The target is L-dopachrome isomerase from Acari (mites and ticks), or possibly one domain of it.

Target sequence: MPVFVVNTNVKDVPKDFKQLATEAVAKSLGKPVSYVAVQVNAGQNLSFGGTDEPAALCDLTSIGALSVESNKKHSKALMNLLEKQLGVSSQRVYISFHNLNKADIGFSGTTFDDLM

Starting minibinder sequence: SETPMERRHRRLHRQQVPLLRRVIELARKVNPALARKLAREYRKGVKAGEFTAQQMGVFFQGMREMLEKGSPDVKRRVRRVYEKVKRIFRQLA

Predicted complex (target, then binder):
């Protein structure tokens, strides 16, 4: 059930970005693409280090598949995606990782604690 | 060439197929309209080689209805298949 949110000051996001981000998240976390949700908020009023050059503030939420070691891998993979697709340097991206308990995520009218 | 992850997901899909078919069989004893809805999603997932998260949500909701409305025998059988479906879903979700 991964959720990847990208907030960027980049205005022109490629039409296929959500699909490419879905695939990158799925591959990095080892989860099926149909279990991934992606949100992209383009043209946002944000800065990084006090400047308005291209930047992104992201969140990656998952039940498991997040750890000190795996998050390094996810950071590398997702920052490569952001650079190739949005032109945002990996030195101007923050990704917040949220490893959630299955009881704290709702789905199908219940929680993942009930479904896992 | 298929990656190890793709091979794993295909294996899990093959395990889901007979379980979800069993859910449909049980649904026919409780709510024929539910069983038809589940059968439509089942056919799509078999053809695609994958049951999506959305499709699994429909099956889970259907099983909860059967646990609420079914006879004691149906409820007992649904609980058994539900636990098996959960074990596979844990490996995907």
């Amino acid at each position: 059930m991964p959720v990847f949110v990208v907030n960027t000051n980049v205005k022109d996001v490629p039409k296929d970005f959500k699909q490419l981000a879905t695939e990158a998240v799925a591959k990095s976390l080892g989860k099926p693409v149909s279990y991934v949700a992606v949100q992209v908020n383009a043209g946002q009023n944000l800065s990084f280090g006090g400047t308005d050059e291209p930047a992104a503030l992201c969140d990656l939420t998952s039940i498991g598949a997040l750890s000190v070691e795996s998050n390094k891998k996810h950071s590398k993979a997702l920052m490569n995606l952001l650079e190739k697709q949005l032109g945002v340097s990996s030195q101007r991206v923050y990704i917040s990782f949220h490893n959630l308990n299955k009881a704290d995520i709702g789905f199908s009218g219940t929680t993942f604690d009930d479904l896992m | 060439s298929e990656t190890p992850m793709e091979r794993r997901h295909r294996r899990l899909h093959r395990q889901q197929v007979p379980l979800l078919r069993r859910v449909i069989e049980l649904a026919r004893k409780v709510n024929p309209a539910l069983a038809r809805k589940l059968a439509r999603e089942y056919r799509k997932g078999v053809k695609a080689g994958e049951f999506t998260a959305q499709q699994m949500g429909v099956f889970f909701q259907g099983m909860r209805e059967m646990l609420e409305k079914g006879s004691p025998d149906v409820k007992r059988r649904v609980r058994r298949v539900y636990e098996k479906v959960k074990r596979i879903f844990r490996q995907l979700a």

Every structure and outcome here is computed rather than measured, with each effect drawn from comparing predicted interfaces.

What is the predicted binding consequence of editing the binder with Lys86Trp and Ala93Leu?

Result: Reduced binding. In helix 4, Trp86 trades lysine's contact with target Met116 for contacts with Phe112 and Asp114. At the binder's tip, Leu93 keeps alanine's backbone bonds and reaches target Ile63, but binder Ala53, Phe60 and Tyr82 lose or change contacts. The added bulk may unsettle the fit. The starting binder remains the parent sequence, the best so far and the base for further edits.

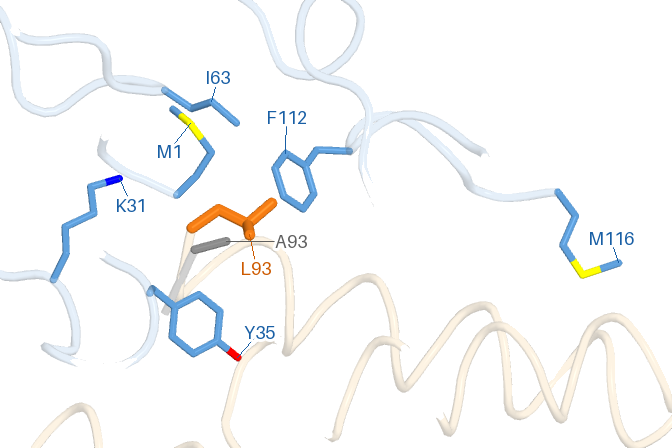
Ala93Leu near target Met1, Lys31, Tyr35, Ile63 and Phe112, with the old side chain gray, the new one orange and target residues blue. Dashes in these pictures mark polar contacts in a single prediction; the text counts only contacts that most of the models share.

Claim: the binder's Leu92Met design and the parent sequence are predicted to bind about equally. True or false?

Result: False; the design is predicted to bind worse. Both side chains lie against target Pro32 and Tyr35 from the end of helix 4. Contacts shift around target Asp114, Leu115 and Met116, but nothing clearly explains the decline. Leucine stays.

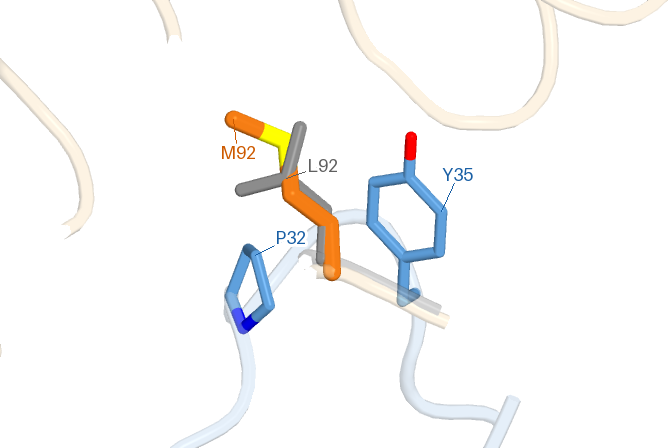
Leu92Met beside target Pro32 and Tyr35.

How do Arg8Glu and Ala53Val alter the binder's predicted recognition of the target?

Result: Recognition is essentially unchanged. Binder Arg8, in helix 1, only grazes target Gly30, and glutamate makes no lasting contact. In helix 3, Val53 keeps target Tyr35 and adds Phe107 but loses a backbone hydrogen bond to Ser34, possibly an even trade. Neither edit is kept.

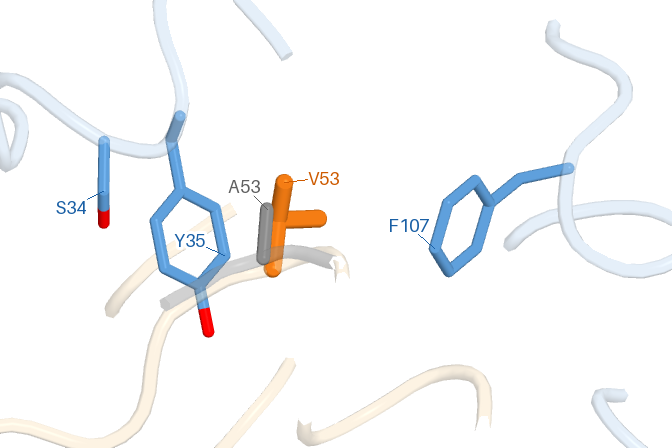
Ala53Val with target Ser34, Tyr35 and Phe107.

What does the binder edit Ala53Met mean for predicted binding?

Result: Enhanced binding. Alanine touches target Tyr35 and bonds to Ser34 through its backbone. Methionine gives up that bond but nestles among target Met1, Tyr35, Phe107 and Phe112. A longer, flexible, nonpolar side chain probably fills this aromatic pocket better. This design becomes the parent sequence.

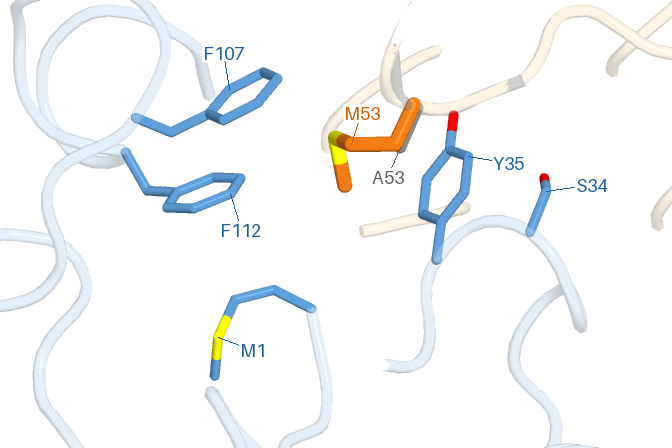
Ala53Met among target Met1, Ser34, Tyr35, Phe107 and Phe112.

True or false: with Thr52Val and Arg90Gln, the binder is expected to match the parent sequence?

Result: False; predicted binding is far worse. Binder loop position 52 touches target Ser34 either way. In helix 4, Arg90 lies against the target's last residue, Met116, and hydrogen-bonds to its backbone. Gln90 instead meets target Lys102 and the Phe112 backbone. Losing Met116 may outweigh removing a positive charge near Lys102, although neither edit is tested alone. Both are dropped.

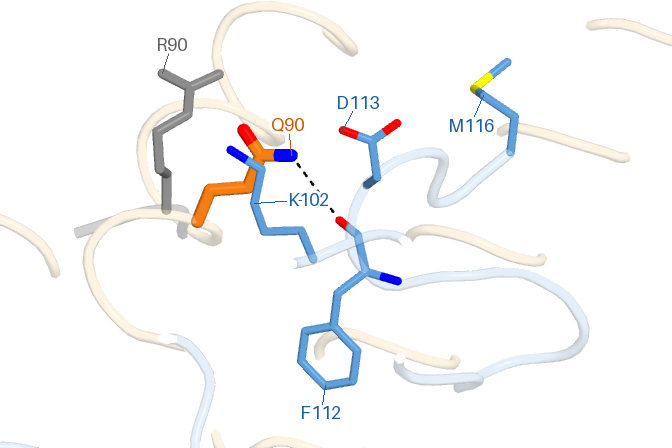
Arg90Gln with target Lys102, Phe112, Asp113 and Met116.

How does predicted recognition respond to Met56Ile and Arg64Tyr in the binder's helix 3?

Result: Recognition worsens greatly. Position 56 only brushes target Tyr35 before and after. Tyr64 replaces arginine's hydrogen bonds to target Ser108 with one to Asp114, and binder Gly57 also lets go of Ser108. A rigid ring may fit poorly here, or branched isoleucine may disturb the helix. The parent sequence stands.

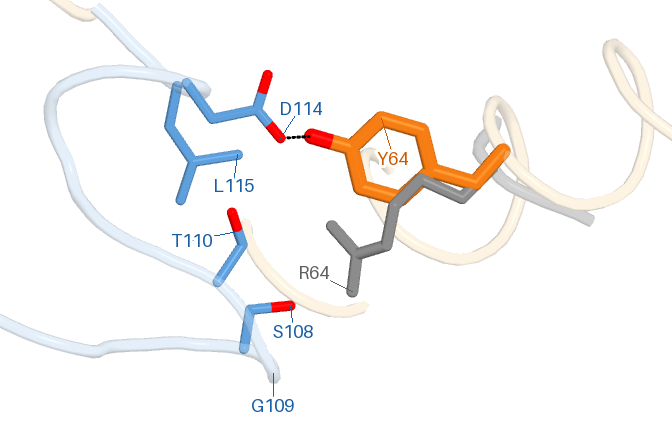
Arg64Tyr near target Ser108, Gly109, Thr110, Asp114 and Leu115.

What is the expected effect on binding of the binder edit Met53Leu?

Result: Binding is about unaltered. Leucine keeps target Tyr35 and Phe107, loses Met1 and Phe112, and restores the backbone bond to Ser34. Methionine's full reach therefore seems dispensable when another sizeable aliphatic side chain takes its place. Met53 stays.

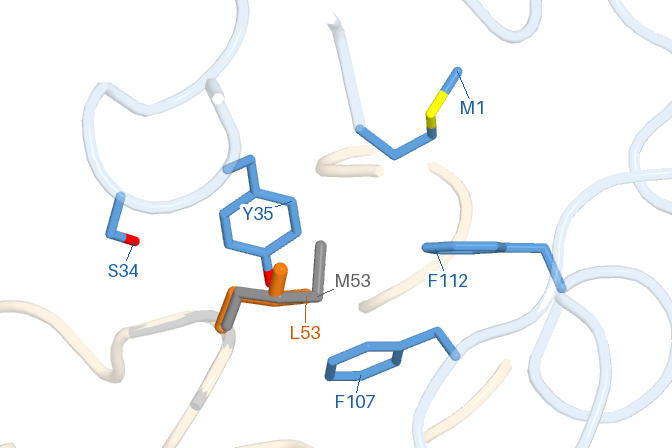
Met53Leu among target Met1, Ser34, Tyr35, Phe107 and Phe112.

Claim: Leu92Met, now in a binder carrying Met53, leaves predicted binding about equal. True or false?

Result: True, about equal. Methionine again preserves leucine's contacts with target Pro32 and Tyr35. The earlier penalty does not recur, so it may depend on the surrounding sequence. Leu92 is retained.

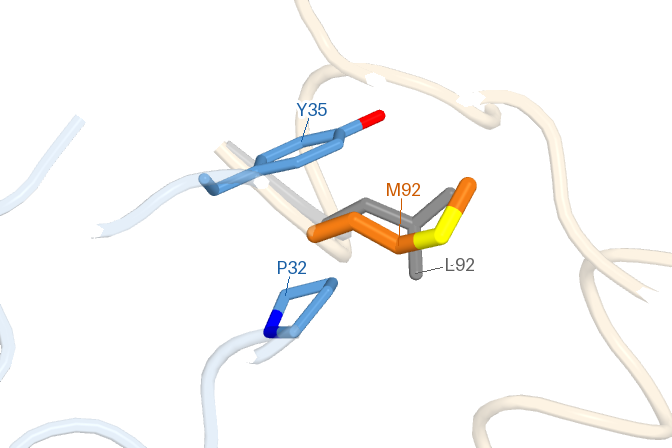
Leu92Met against target Pro32 and Tyr35.

How do Glu50Leu and Ala93Phe change the binder's modelled recognition of the target?

Result: Recognition worsens. In the loop before helix 3, Leu50 cannot make glutamate's hydrogen bond to target Ser34. Phe93 reaches target Ile63 but loses the backbone bond to Met1, while binder Arg90 loses its bond to Met116. Crowding at the tip or the missing Ser34 bond could be responsible. Neither edit is carried forward.

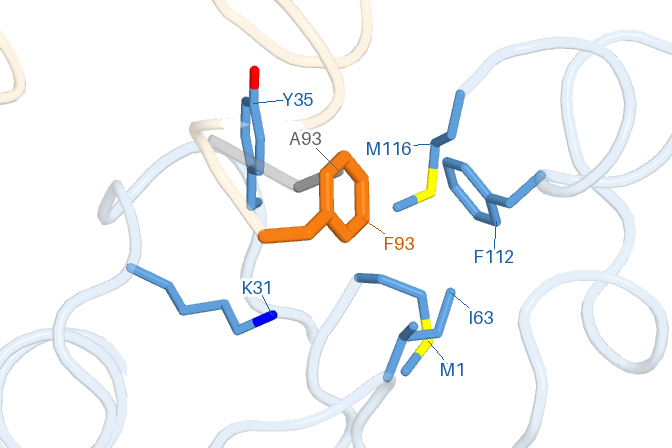
Ala93Phe with target Met1, Lys31, Tyr35, Ile63, Phe112 and Met116.

What follows for predicted binding from the binder edit Phe60Trp?

Result: Little change. Either ring rests against target Leu115 from helix 3, and the larger one finds no new partner. Elsewhere, binder Tyr82 gains a bond to target Asp114 and binder Ala93 loses touch with Phe112. The parent sequence keeps Phe60.

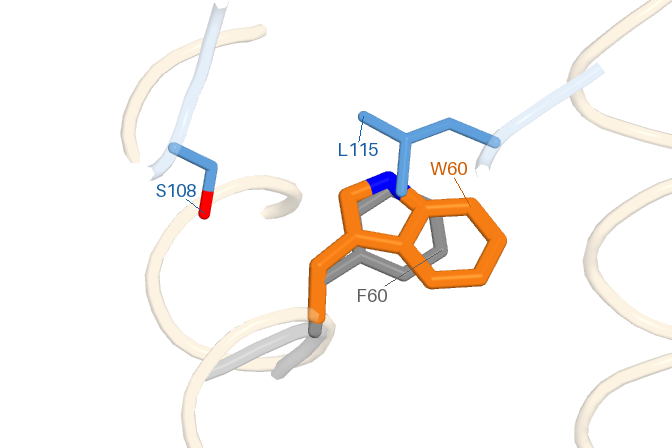
Phe60Trp near target Ser108 and Leu115.

True or false: a binder with Arg64Glu and Ala93Val is predicted to bind about as well as the parent sequence?

Result: True. Glu64 loses arginine's bonds to target Ser108 and puts a negative charge near Asp114, and binder Gly57 and Tyr82 lose hydrogen bonds too. Val93 keeps alanine's contacts and fits against target Met1. Either valine compensates or the Ser108 bonds matter little, so their loss alone may not explain the Arg64Tyr design. Neither edit is adopted.

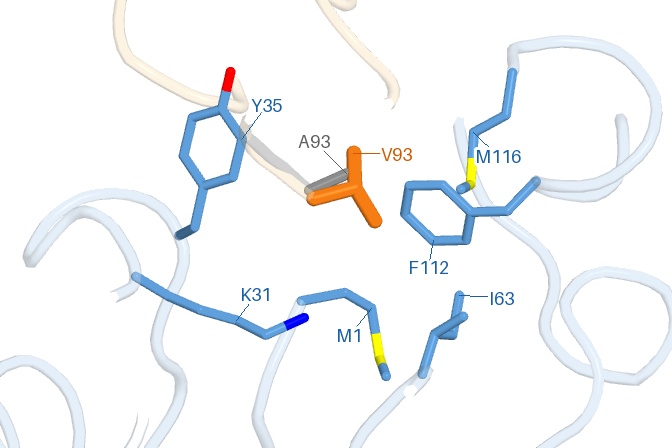
Ala93Val with target Met1, Lys31, Tyr35, Ile63, Phe112 and Met116.

What do the binder edits Phe60Leu and Arg90Val do to predicted recognition?

Result: Recognition worsens greatly. Leu60 still touches target Leu115, but Val90 meets only Lys102, giving up arginine's hold on Met116. Binder Gly57, Tyr82 and Lys86 also lose contacts. Both designs that replace Arg90 fall sharply, suggesting that its reach and hydrogen bonding matter, though each carries another edit. The parent sequence is unchanged.

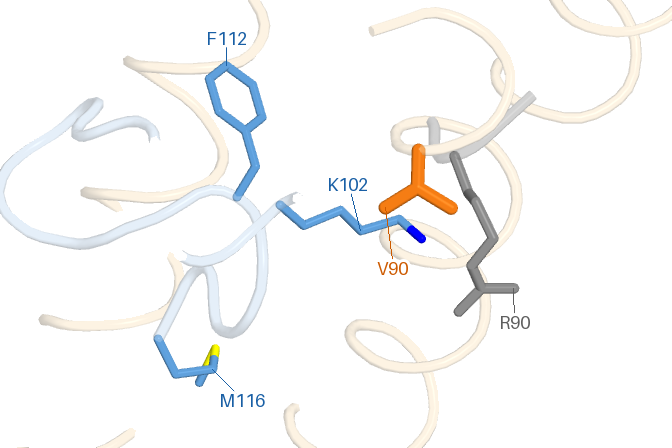
Arg90Val with target Lys102, Phe112 and Met116.

What is the computed binding consequence of Met53Ala with Gly57Ala in the binder?

Result: Greatly reduced binding. Ala53 keeps target Tyr35 and Phe107 but no longer reaches Met1 or Phe112, undoing an earlier improvement. One helical turn away, Ala57 touches target Phe107 and loses glycine's backbone bond to Ser108. Its methyl group may hinder close approach, but that effect is not isolated. Both edits are discarded.

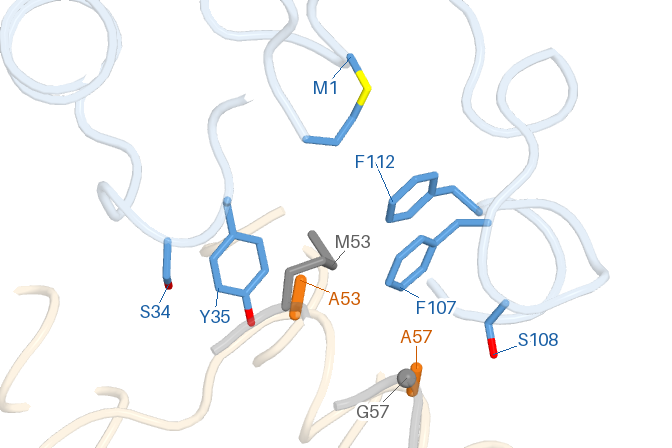
Met53Ala and Gly57Ala near target Tyr35, Phe107, Ser108 and Phe112.

Claim: Phe89Leu with Leu92Arg leaves the binder's predicted affinity about where it is. True or false?

Result: False; predicted affinity is far lower. From helix 4, Phe89 spans target Tyr35, Phe112, Leu115 and Met116, whereas leucine misses Phe112 and Leu115. Arg92 hydrogen-bonds to target Tyr35 but abandons Pro32, and binder Ala93 loses its backbone bonds. Shrinking one side chain and charging another probably disrupts this hydrophobic cluster. Neither edit survives.

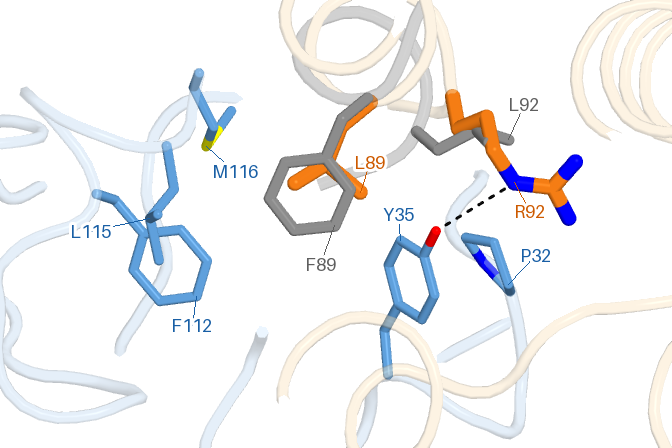
Phe89Leu and Leu92Arg with target Pro32, Tyr35, Phe112, Leu115 and Met116.

How do Phe60His and Tyr82Arg affect the binder's predicted recognition of the target?

Result: Recognition improves. His60 maintains the contact with target Leu115. In helix 4, Arg82 keeps tyrosine's hydrogen bond to the backbone of target Asp114 and adds a salt bridge to its side chain. That charge pairing is a plausible cause, although histidine may contribute, and the gain comes despite binder Glu50 releasing target Ser34. Both edits enter the parent sequence.

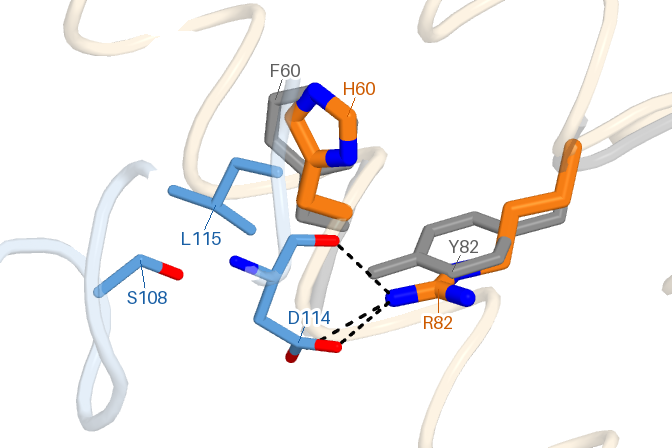
Phe60His and Tyr82Arg with target Ser108, Asp114 and Leu115.

What is the predicted effect on binding of the binder edits His9Phe and His60Tyr?

Result: Enhanced binding. In helix 1, Phe9 exchanges histidine's hydrogen bond to target Gly30 for nonpolar contact along Gly30, Lys31 and Pro32. Tyr60 still lies against target Leu115 and now bonds to its backbone. Binder Glu50 regains target Ser34, while binder Arg64 loses its bond to the Ser108 side chain. Either new ring could account for the gain, and both are kept.

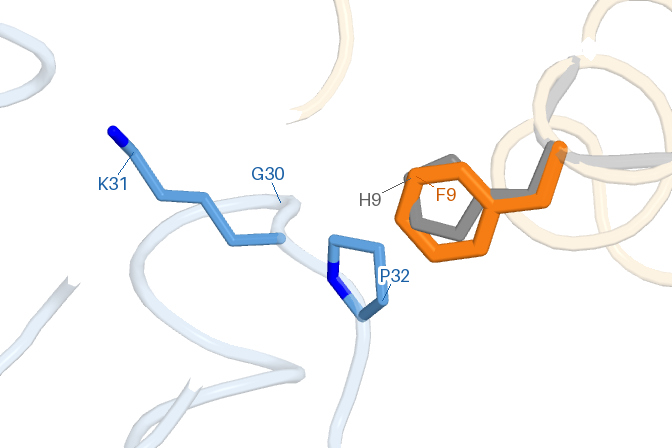
His9Phe beside target Gly30, Lys31 and Pro32.

True or false: the binder with Thr52Pro and Met53Tyr is expected to equal the parent sequence?

Result: False; it is predicted to bind far worse. Pro52 still touches target Ser34. Tyr53 retains only target Tyr35 and Phe107, but so does the tolerated leucine, so the smaller footprint is an incomplete explanation. Proline's rigidity or tyrosine's bulk may shift the binder, whose Met5, Phe9 and Ala93 also lose contacts. Both edits are set aside.

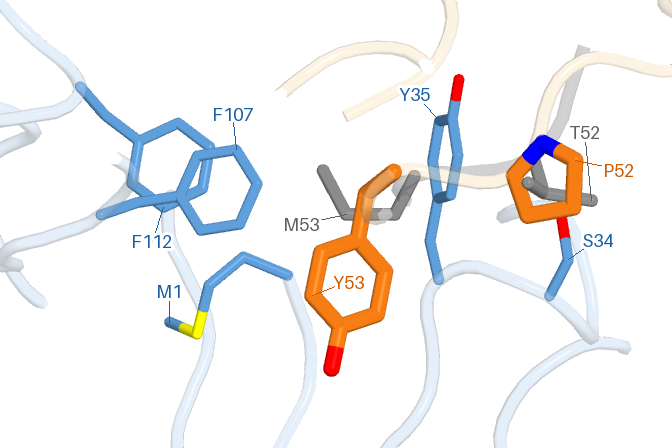
Thr52Pro and Met53Tyr near target Met1, Ser34, Tyr35, Phe107 and Phe112.

How does Phe51Gln alter the binder's modelled recognition of the target?

Result: Recognition worsens. This loop residue hardly meets the target in either form, so its own contacts do not explain the outcome. Binder Met5 loses target Lys27 and binder Ala93 loses Phe112, suggesting that phenylalanine may support the binder's shape. Phe51 stays.

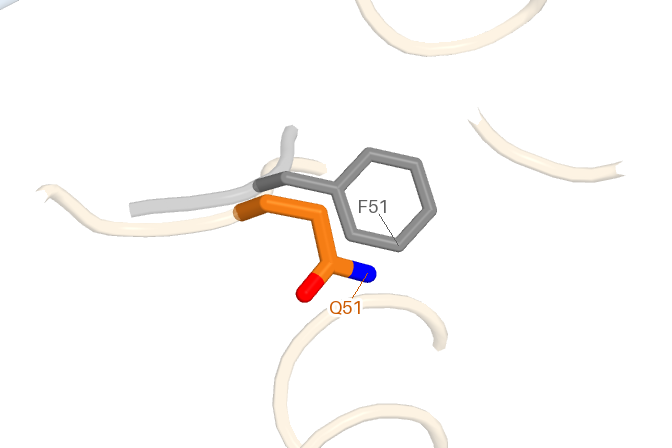
Phe51Gln, with no target residue close enough to be drawn.

The best design overall carries His9Phe, Ala53Met, Phe60Tyr and Tyr82Arg. It has a confidently modelled interface and is predicted to bind far better than the starting binder.

Final sequence: SETPMERRFRRLHRQQVPLLRRVIELARKVNPALARKLAREYRKGVKAGEFTMQQMGVFYQGMREMLEKGSPDVKRRVRRVREKVKRIFRQLA

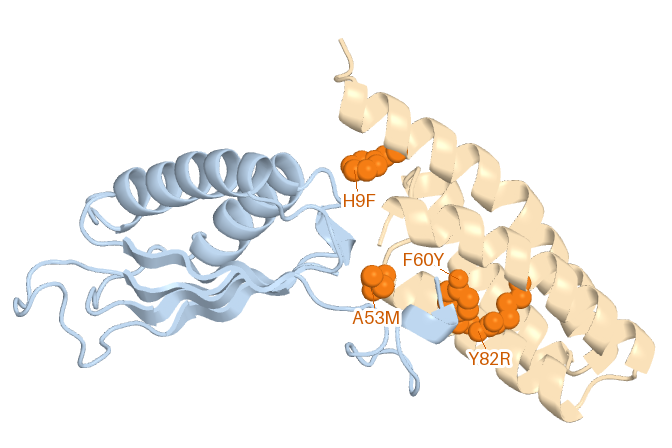
The final complex, with the target pale blue, the binder pale orange and side chains that differ from the start as orange spheres.

For this target, the predictions favor nonpolar coverage of the surface around its Tyr35, Phe107 and Phe112. That means methionine or leucine at binder position 53, the clearest single-edit lesson, supported by Phe89 and Leu92. Binder Met5 and Phe9 cover the neighboring target stretch from Lys27 to Pro32.

At the target's tail, the predictions favor side chains that can also make polar bonds: binder Arg82 to pair with Asp114, Tyr60 to lie against Leu115 and bond to its backbone, and Arg90 to hold Met116. These preferences come from paired edits, so individual credit is uncertain.

The predictions also favor keeping binder Phe51, Thr52 and Gly57, and a small residue at 93. Edits to avoid, mostly judged in pairs, include replacing Arg90, shrinking Phe89, charging position 92, and placing bulky rings at 53, 64, 86 or 93.